Client: The target is the TIGR03067 domain-containing protein from Roseimicrobium.

Target sequence: MLRVLTFMVVATFLGMSQMSFAAPPSGDLTLMEGTWKVKYGEKGNKPLTTDQLRAMSIRITGPLFAILINGKVETAGLLRLDSSKEPKQLRMESPDGQKAALGIYKFETSELRFCWDNSPGKRPATFSGVNEKGSLIYLRLVKATP

Starting minibinder: MNALKNFFKFFGVSPKEALKKLKELAKSKNPKDRRIAENFLKVAIFVAEVSPDVDEEEKELLKEVKKIKEEFRKQ

This is the structural model for those sequences.
Amino acid sequence: MLRVLTFMVVATFLGMSQMSFAAPPSGDLTLMEGTWKVKYGEKGNKPLTTDQLRAMSIRITGPLFAILINGKVETAGLLRLDSSKEPKQLRMESPDGQKAALGIYKFETSELRFCWDNSPGKRPATFSGVNEKGSLIYLRLVKATP
Amino acid sequence: MNALKNFFKFFGVSPKEALKKLKELAKSKNPKDRRIAENFLKVAIFVAEVSPDVDEEEKELLKEVKKIKEEFRKQ
Repeated sequence: MLRVLTFMVVATFLGMSQMSFAAPPSGDLTLMEGTWKVKYGEKGNKPLTTDQLRAMSIRITGPLFAILINGKVETAGLLRLDSSKEPKQLRMESPDGQKAALGIYKFETSELRFCWDNSPGKRPATFSGVNEKGSLIYLRLVKATP
Repeated sequence: MNALKNFFKFFGVSPKEALKKLKELAKSKNPKDRRIAENFLKVAIFVAEVSPDVDEEEKELLKEVKKIKEEFRKQ
């Protein structure tokens, strides 16, 4: 499950000295708080199917995230943001600090858009789940009604 | 269905081995190791909280995780 977050651990060996990426919690994390459903997405150079969209949700609580498929946690870890960049940056870290997926995010209208690259050390430049390697994931998220 | 057990497989071959390794990291003199243990404990508890189906074996595993976290806090 957690192994779908494939990446090399850079922050672990630099964690105490990389204060710029350990910046104070972003106000955007507060806006991300809660459960999100997937309105539209792309993975492996293909749109997610209707069944896949319905099955997936993301729960965010503080810096903790979980991606659920049919109510079952598929992966979980730590979510870190850098809202000072354009596009704004996200980082999904494994709990042991050995893996990270790098991405971008934005709030647009009533949606939260995530895009990340499962290739180690790569970050997408645009909000698209299509690239030559098929390594991108793009999600348009809407907050689930309580 | 066994989200917490699957989560621990990433850390070791079995929940018992994973708990042993977490205890060792939590007591380590290296602050990096203690931070890894702390993050792992936080995520493990979170996974259990968001999972809809927690069986009796997973409830016992969660008790052990919380026990390690409490021992960590006392240090």

Consultant: All structures and binding changes discussed here are computed predictions, not measurements.

Client: What does p.Phe40Met do to the binder?

Consultant: Phe40, in helix 3, rests against Pro95 in a target loop. The predicted effect is positive, and this mutant becomes the reference, our best design so far. Met40 keeps Pro95 and also reaches the target's Asp96, probably because a flexible side chain follows the loop better than a rigid ring.

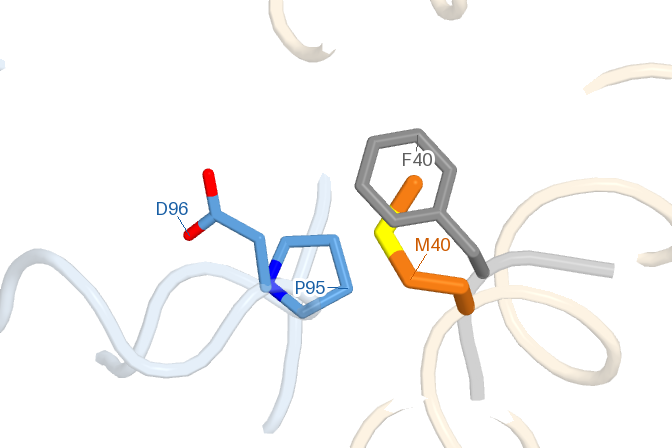
The p.Phe40Met edit beside target Pro95 and Asp96, with the old side chain gray, the new one orange and target residues blue. In every panel, a dashed line is a polar contact in that particular model; the discussion ignores those that don't recur across predictions.

Client: And p.Phe46Gly?

Consultant: Phe46, also in helix 3, covers the target's strand residues Arg59, Thr61, Leu64, Phe65 and Ala66. Predicted affinity falls sharply, so Phe46 stays. No reliable binding arrangement emerges. Glycine likely leaves this largely nonpolar patch uncovered and may loosen the helix.

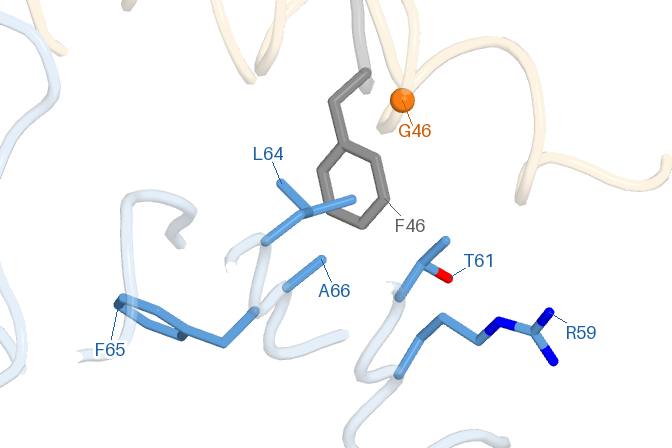
The p.Phe46Gly edit with target Arg59, Thr61, Leu64, Phe65 and Ala66.

Client: What about p.Phe10Lys + p.Phe46Leu?

Consultant: In the reference, Phe10 of helix 1 touches target Ser94, while Phe46 covers that same patch. The modelled interface improves, and both edits join Met40 in the reference. Lys10 hydrogen-bonds to the backbone of target Glu74, and Leu46 retains Leu64, Phe65 and Ala66. The binder's Phe11 also gains target Pro95, and its Val50 gains Leu68. The new bond or closer seating could explain the gain, but neither edit can be credited alone.

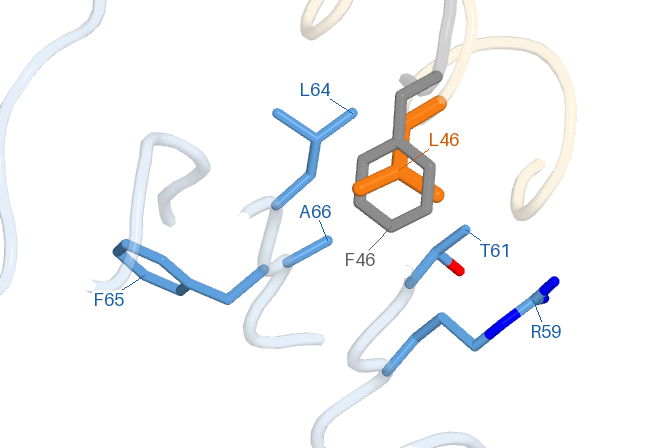
The p.Phe46Leu edit with target Arg59, Thr61, Leu64, Phe65 and Ala66.

Client: How does p.Phe11Glu + p.Leu46Asn fare?

Consultant: Phe11, in helix 1, lies on target Pro95 and Asp96, and Leu46 on Leu64, Phe65 and Ala66. The predicted effect is strongly negative, leaving the reference unchanged. The binder docks differently, with Glu11 making no lasting contact and Asn46 keeping only Leu64. Polar groups probably suit these packing roles poorly, and Asp96 may repel glutamate.

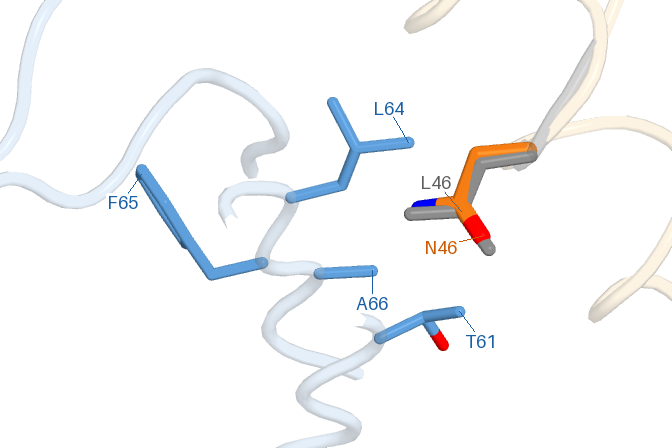
The p.Leu46Asn edit, with the two binders superimposed, near target Thr61, Leu64, Phe65 and Ala66.

Client: What happens with p.Lys10Arg + p.Lys42Glu + p.Val47Phe + p.Ser51Ala?

Consultant: Lys10 bonds to the target's Glu74 backbone. In helix 3, Lys42 leans on target Leu64 and Val47 on Val73, which the binder's loop residue Ser51 grazes. The modelled interface deteriorates badly, and none is kept. The binder cannot be placed with confidence. Phenylalanine may crowd Val73, or arginine may disturb the hydrogen bond, but the cause is unresolved.

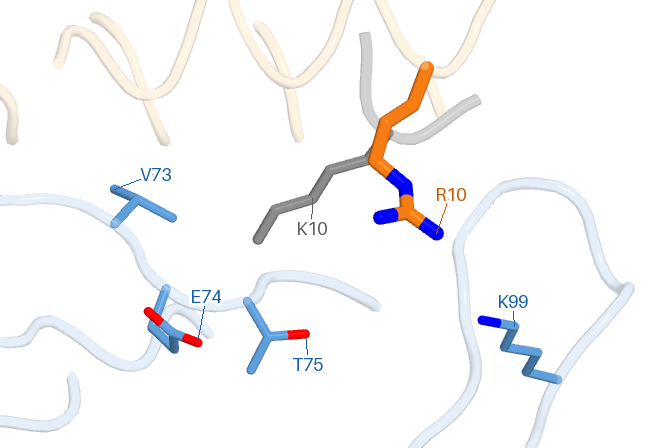
The p.Lys10Arg edit, drawn in the reference pose, with target Val73, Glu74, Thr75 and Lys99.

Client: And p.Phe7Leu + p.Phe11Tyr?

Consultant: Both helix 1 rings touch target Pro95, and Phe11 also meets Asp96. Predicted affinity decreases greatly, so both phenylalanines remain. The binder shifts, neither new residue holds a stable contact, and Lys10 loses its bond to target Glu74. Aromatic rings pack well against proline, so losing one or adding a hydroxyl to the other may unseat this helix.

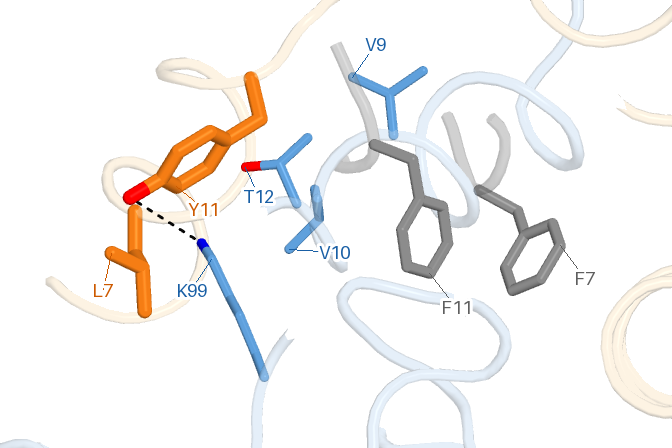
The p.Phe7Leu and p.Phe11Tyr edits, with the binders superimposed, near target Val9, Val10, Thr12 and Lys99.

Client: Consider p.Phe7Leu + p.Leu46Val + p.Val47Ile + p.Ser51Gln.

Consultant: On the target, Phe7 touches Pro95, Leu46 covers Leu64 through Ala66, and Val47 and, faintly, Ser51 meet Val73. The predicted effect is heavily negative, and the reference stands. Leu7 keeps Pro95, Ile47 adds Ala76, and Gln51 reaches Lys72 and bonds to Val73's backbone. However, Val46 holds only Leu64, and Phe11 loses Pro95. Lys10 trades its Glu74 bond for a salt bridge to Asp96, close to the target's like-charged Lys99. The added contacts apparently cannot replace those lost.

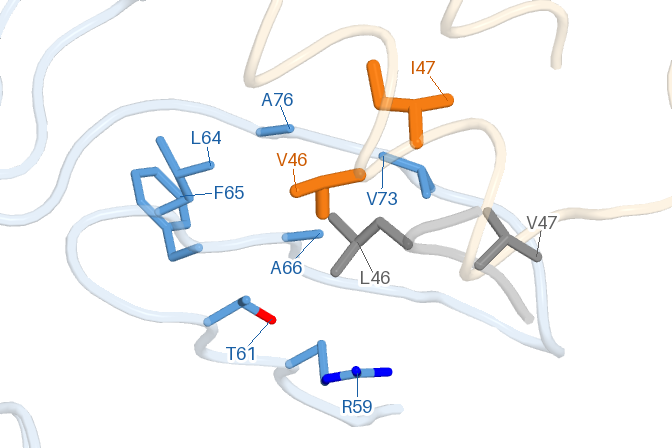
The p.Leu46Val and p.Val47Ile edits with target Arg59, Thr61, Leu64, Phe65, Ala66, Val73 and Ala76.

Client: What of p.Phe11Tyr + p.Ile36Leu + p.Met40Leu + p.Leu46Lys?

Consultant: Phe11 and Met40 contact target Pro95 and Asp96, Ile36 of helix 3 meets Asp96, and Leu46 covers Leu64 through Ala66. Predicted affinity drops steeply, so all four are discarded. No dependable pose is found. Placing a charge on the nonpolar patch is a plausible cause, though the other edits may contribute.

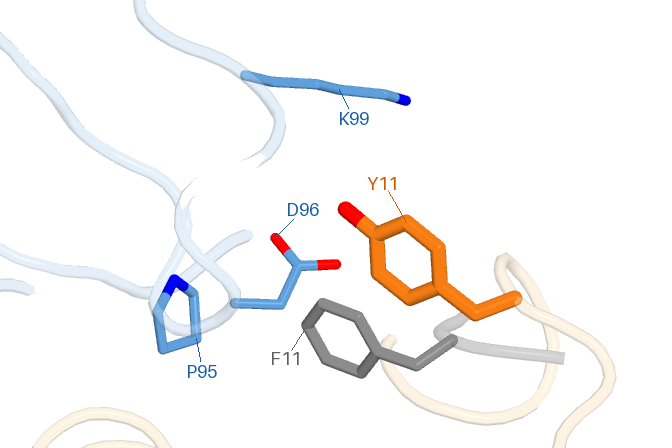
The p.Phe11Tyr edit, drawn in the reference pose, with target Pro95, Asp96 and Lys99.

Client: And p.Phe7Glu + p.Phe11Arg + p.Ile36Val + p.Asn39Asp?

Consultant: All four line the target's Pro95–Asp96 loop, and Asn39, in helix 3, also touches target Leu78. The modelled interface deteriorates severely, and the reference holds. The binder's placement becomes uncertain. Two rings give way to charges, and two new acids could lie near Asp96, so lost packing and repulsion are both possible.

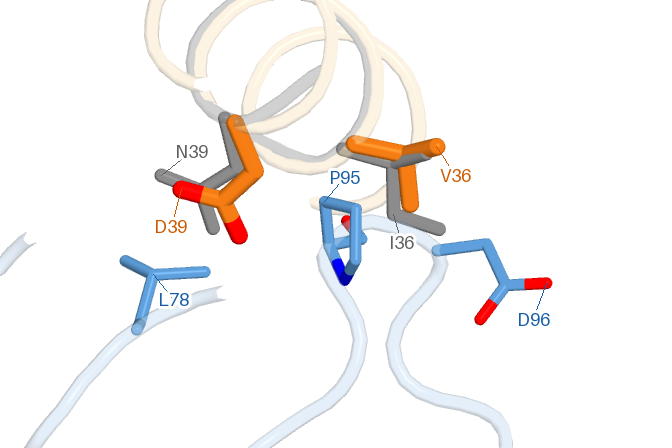
The p.Asn39Asp and p.Ile36Val edits, drawn in the reference pose, with target Leu78, Pro95 and Asp96.

Client: How about p.Phe7Arg + p.Ile36Leu?

Consultant: Phe7 sits on target Pro95 and Ile36 on Asp96. There is a large negative predicted effect, and neither is adopted. No convincing complex forms in the prediction. Arginine may be a poor substitute for a ring against proline, although leucine's different branching could also matter.

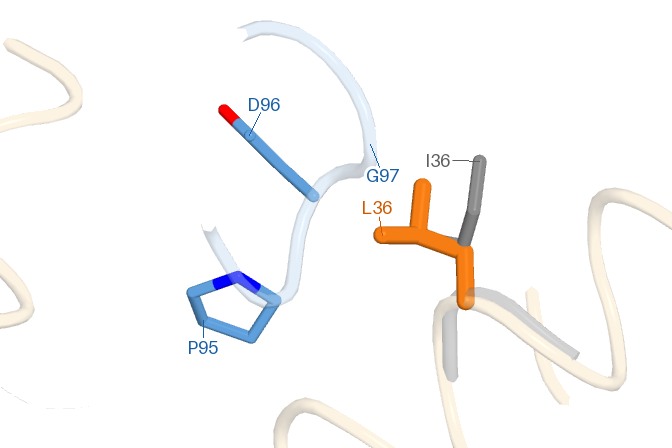
The p.Ile36Leu edit, drawn in the reference pose, with target Pro95, Asp96 and Gly97.

Client: What does p.Val43Gln do?

Consultant: Val43, in helix 3, nestles against target Ala76, Gly77 and Pro95. Predicted affinity decreases sharply, so valine stays. The mutant has no trustworthy pose. Alanine and glycine let the helix approach closely, probably leaving little room for a longer side chain and few partners for a buried amide.

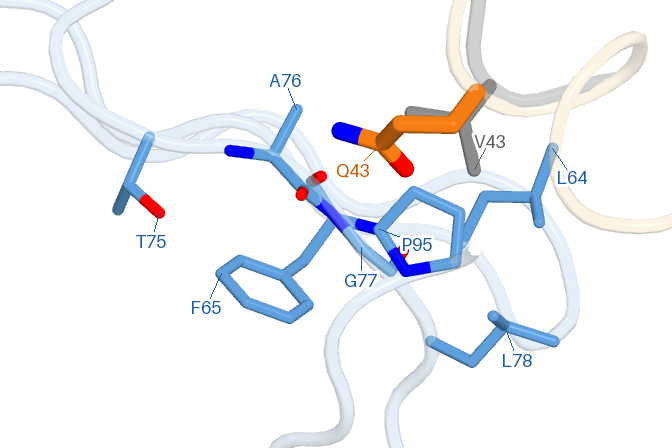
The p.Val43Gln edit, drawn in the reference pose, with target Leu64, Phe65, Thr75, Ala76, Gly77, Leu78 and Pro95.

Client: And p.Ile36Met + p.Met40Gln + p.Lys42Glu + p.Val50Ala?

Consultant: Ile36 and Met40 face the target's Pro95–Asp96 loop, Lys42 touches Leu64, and Val50, in helix 3, meets Arg59 and Leu68. The modelled interface deteriorates markedly, and nothing carries forward. Met36, Gln40 and Glu42 keep their partners, but Ala50 only brushes the target. Although Leu46 gains Arg59, the binder's Phe11 leaves the loop and Asn39 loses Pro95. Looser packing at both ends of the site may be responsible.

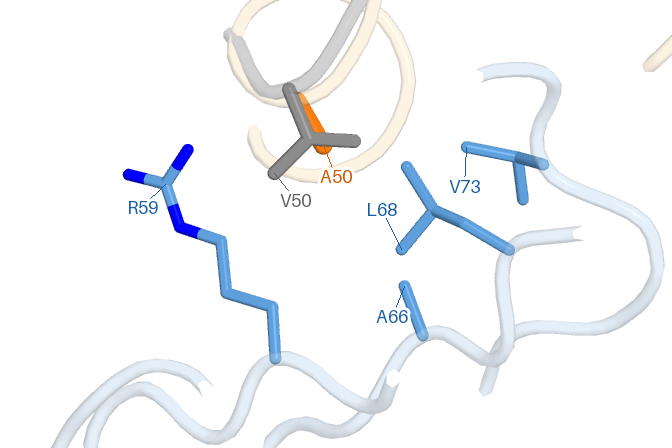
The p.Val50Ala edit with target Arg59, Ala66, Leu68 and Val73.

Client: What about p.Asn39Tyr + p.Val47Thr?

Consultant: Asn39 contacts target Leu78 and Pro95, and Val47 contacts Val73. The predicted effect is very negative, so the reference is retained. Where the binder sits is left unclear. Tyrosine may be too bulky beside the loop, while threonine brings a hydroxyl to a nonpolar contact.

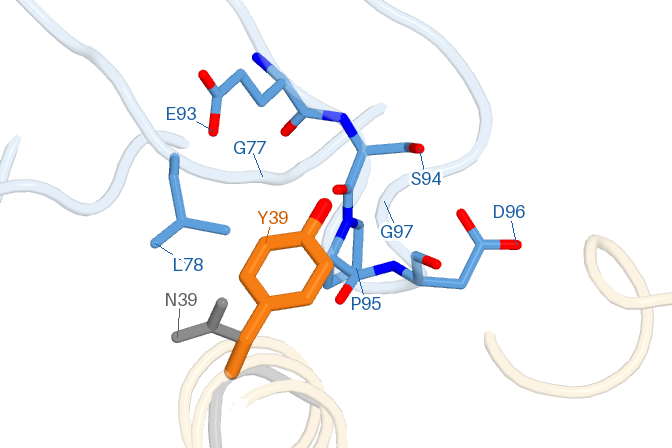
The p.Asn39Tyr edit, drawn in the reference pose, with target Gly77, Leu78 and Glu93 through Gly97.

Client: And p.Ile36Thr + p.Lys42Tyr + p.Val43Ala + p.Leu46Ile?

Consultant: Along helix 3, Ile36 meets target Asp96, Lys42 meets Leu64, Val43 fits against Ala76, Gly77 and Pro95, and Leu46 covers Leu64 through Ala66. Predicted affinity plunges, and the set is dropped. No credible docking results. Alanine may underfill valine's space and isoleucine may fit the patch differently, but their effects cannot be separated from the others.

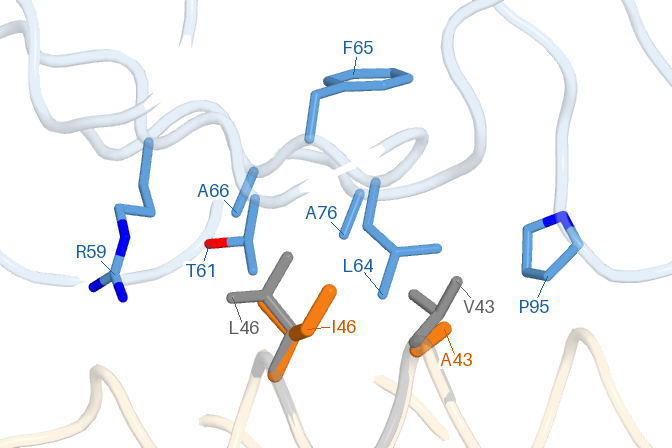
The p.Leu46Ile and p.Val43Ala edits, drawn in the reference pose, with target Arg59, Thr61, Leu64, Phe65, Ala66, Ala76 and Pro95.

Client: How does p.Asn39Tyr + p.Val43Thr do?

Consultant: Both residues touch target Pro95, with Asn39 also on Leu78 and Val43 on Ala76 and Gly77. The modelled interface deteriorates greatly, leaving the reference in place. Tyr39 loses Pro95 and Thr43 loses Gly77. Threonine is about valine's size, so its polarity or tyrosine's bulk is the likelier problem.

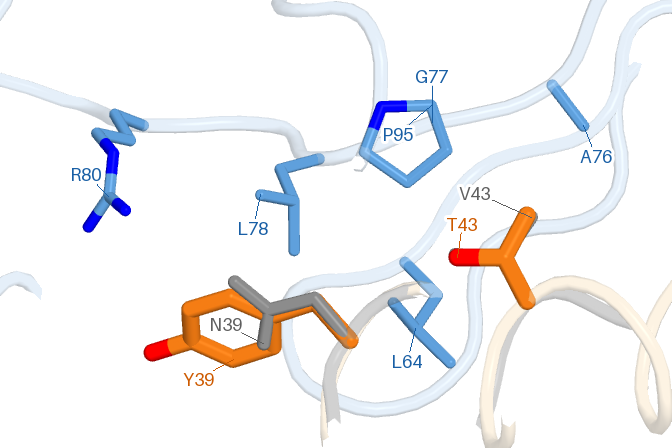
The p.Val43Thr and p.Asn39Tyr edits, with the binders superimposed, near target Leu64, Ala76, Gly77, Leu78, Arg80 and Pro95.

Client: And p.Phe11Lys + p.Leu46Ile + p.Val47Phe + p.Val50Asp?

Consultant: Phe11 lies on the target's Pro95–Asp96 loop, Leu46 on Leu64 through Ala66, Val47 on Val73, and Val50 on Arg59 and Leu68. Predicted affinity is far lower, and none is retained. The prediction settles on no firm pose. Lys11 and Asp50 might seem to complement target Asp96 and Arg59, but any attraction is probably outweighed by disrupted nonpolar packing.

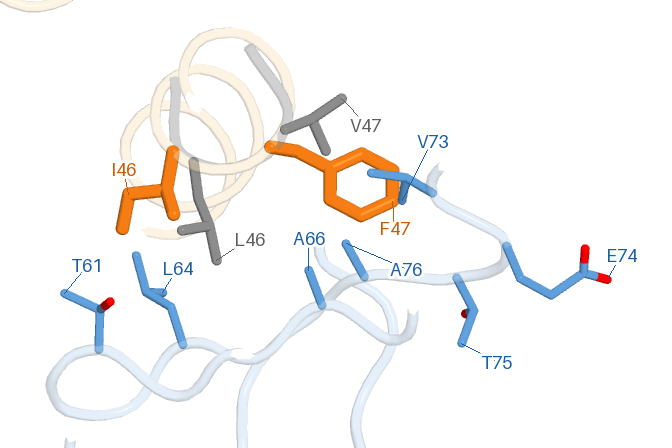
The p.Val47Phe and p.Leu46Ile edits, drawn in the reference pose, with target Thr61, Leu64, Ala66 and Val73 through Ala76.

Client: What about p.Lys9Ala + p.Val13Leu + p.Lys42Ser + p.Glu70Ala?

Consultant: Lys9 in helix 1, Val13 in a loop and Glu70 in helix 4 make no consistent target contact, while Lys42 touches target Leu64. Predicted affinity increases, and this mutant becomes the reference. Ser42 still touches Leu64, and the other three remain off the interface. The contacts do not explain the gain.

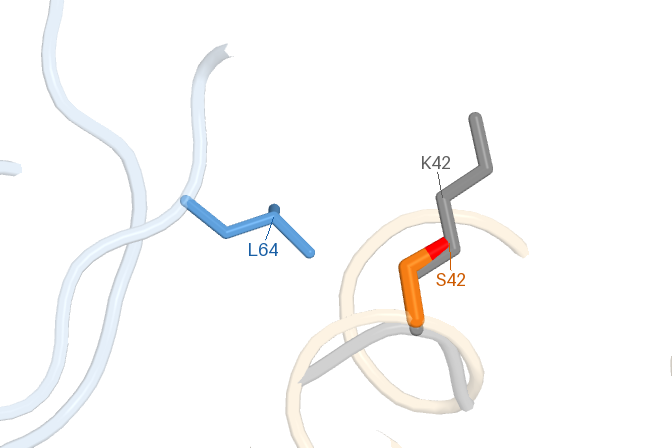
The p.Lys42Ser edit beside target Leu64.

Client: Which design is best overall?

Consultant: That one, carrying p.Lys9Ala + p.Phe10Lys + p.Val13Leu + p.Phe40Met + p.Lys42Ser + p.Phe46Leu + p.Glu70Ala. Its modelled interface is confident and greatly improved over the start.

Its sequence is: MNALKNFFAKFGLSPKEALKKLKELAKSKNPKDRRIAENMLSVAILVAEVSPDVDEEEKELLKEVKKIKAEFRKQ

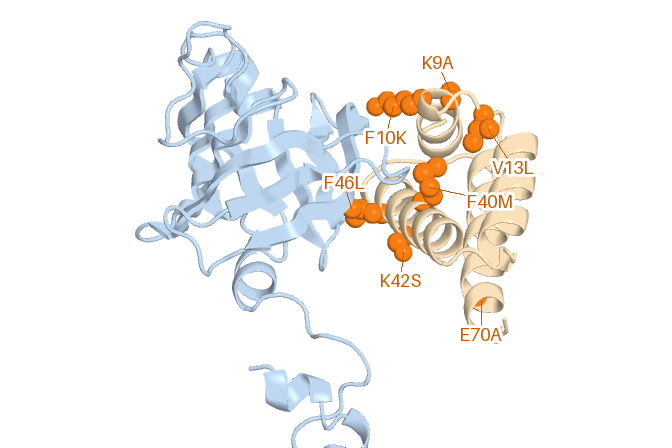
The final complex, with the target pale blue, the binder pale orange and side chains differing from the start as orange spheres.

Client: So what does this target want from a binder?

Consultant: The predictions favor close, mostly nonpolar packing from helices 1 and 3. Around the target's Pro95–Asp96 loop, they favor the binder's Phe7 and Phe11 rings, flexible Met40, Ile36 and modestly sized Asn39. Against the target's strands, they favor compact Val43 over Ala76 and Gly77, Leu46 over Leu64 through Ala66, Val47 on Val73, and Val50 on Arg59 and Leu68. Lys10 supplies a hydrogen bond to the target's Glu74 backbone, and position 42 can be as small as serine.

They disfavor glutamine at binder position 43 and glycine at 46. Less certainly, since those edits come in combinations, they argue against charges at 7, 11, 46 or 50, bulky rings at 39 or 47, and small or polar replacements that weaken the packing of helix 3.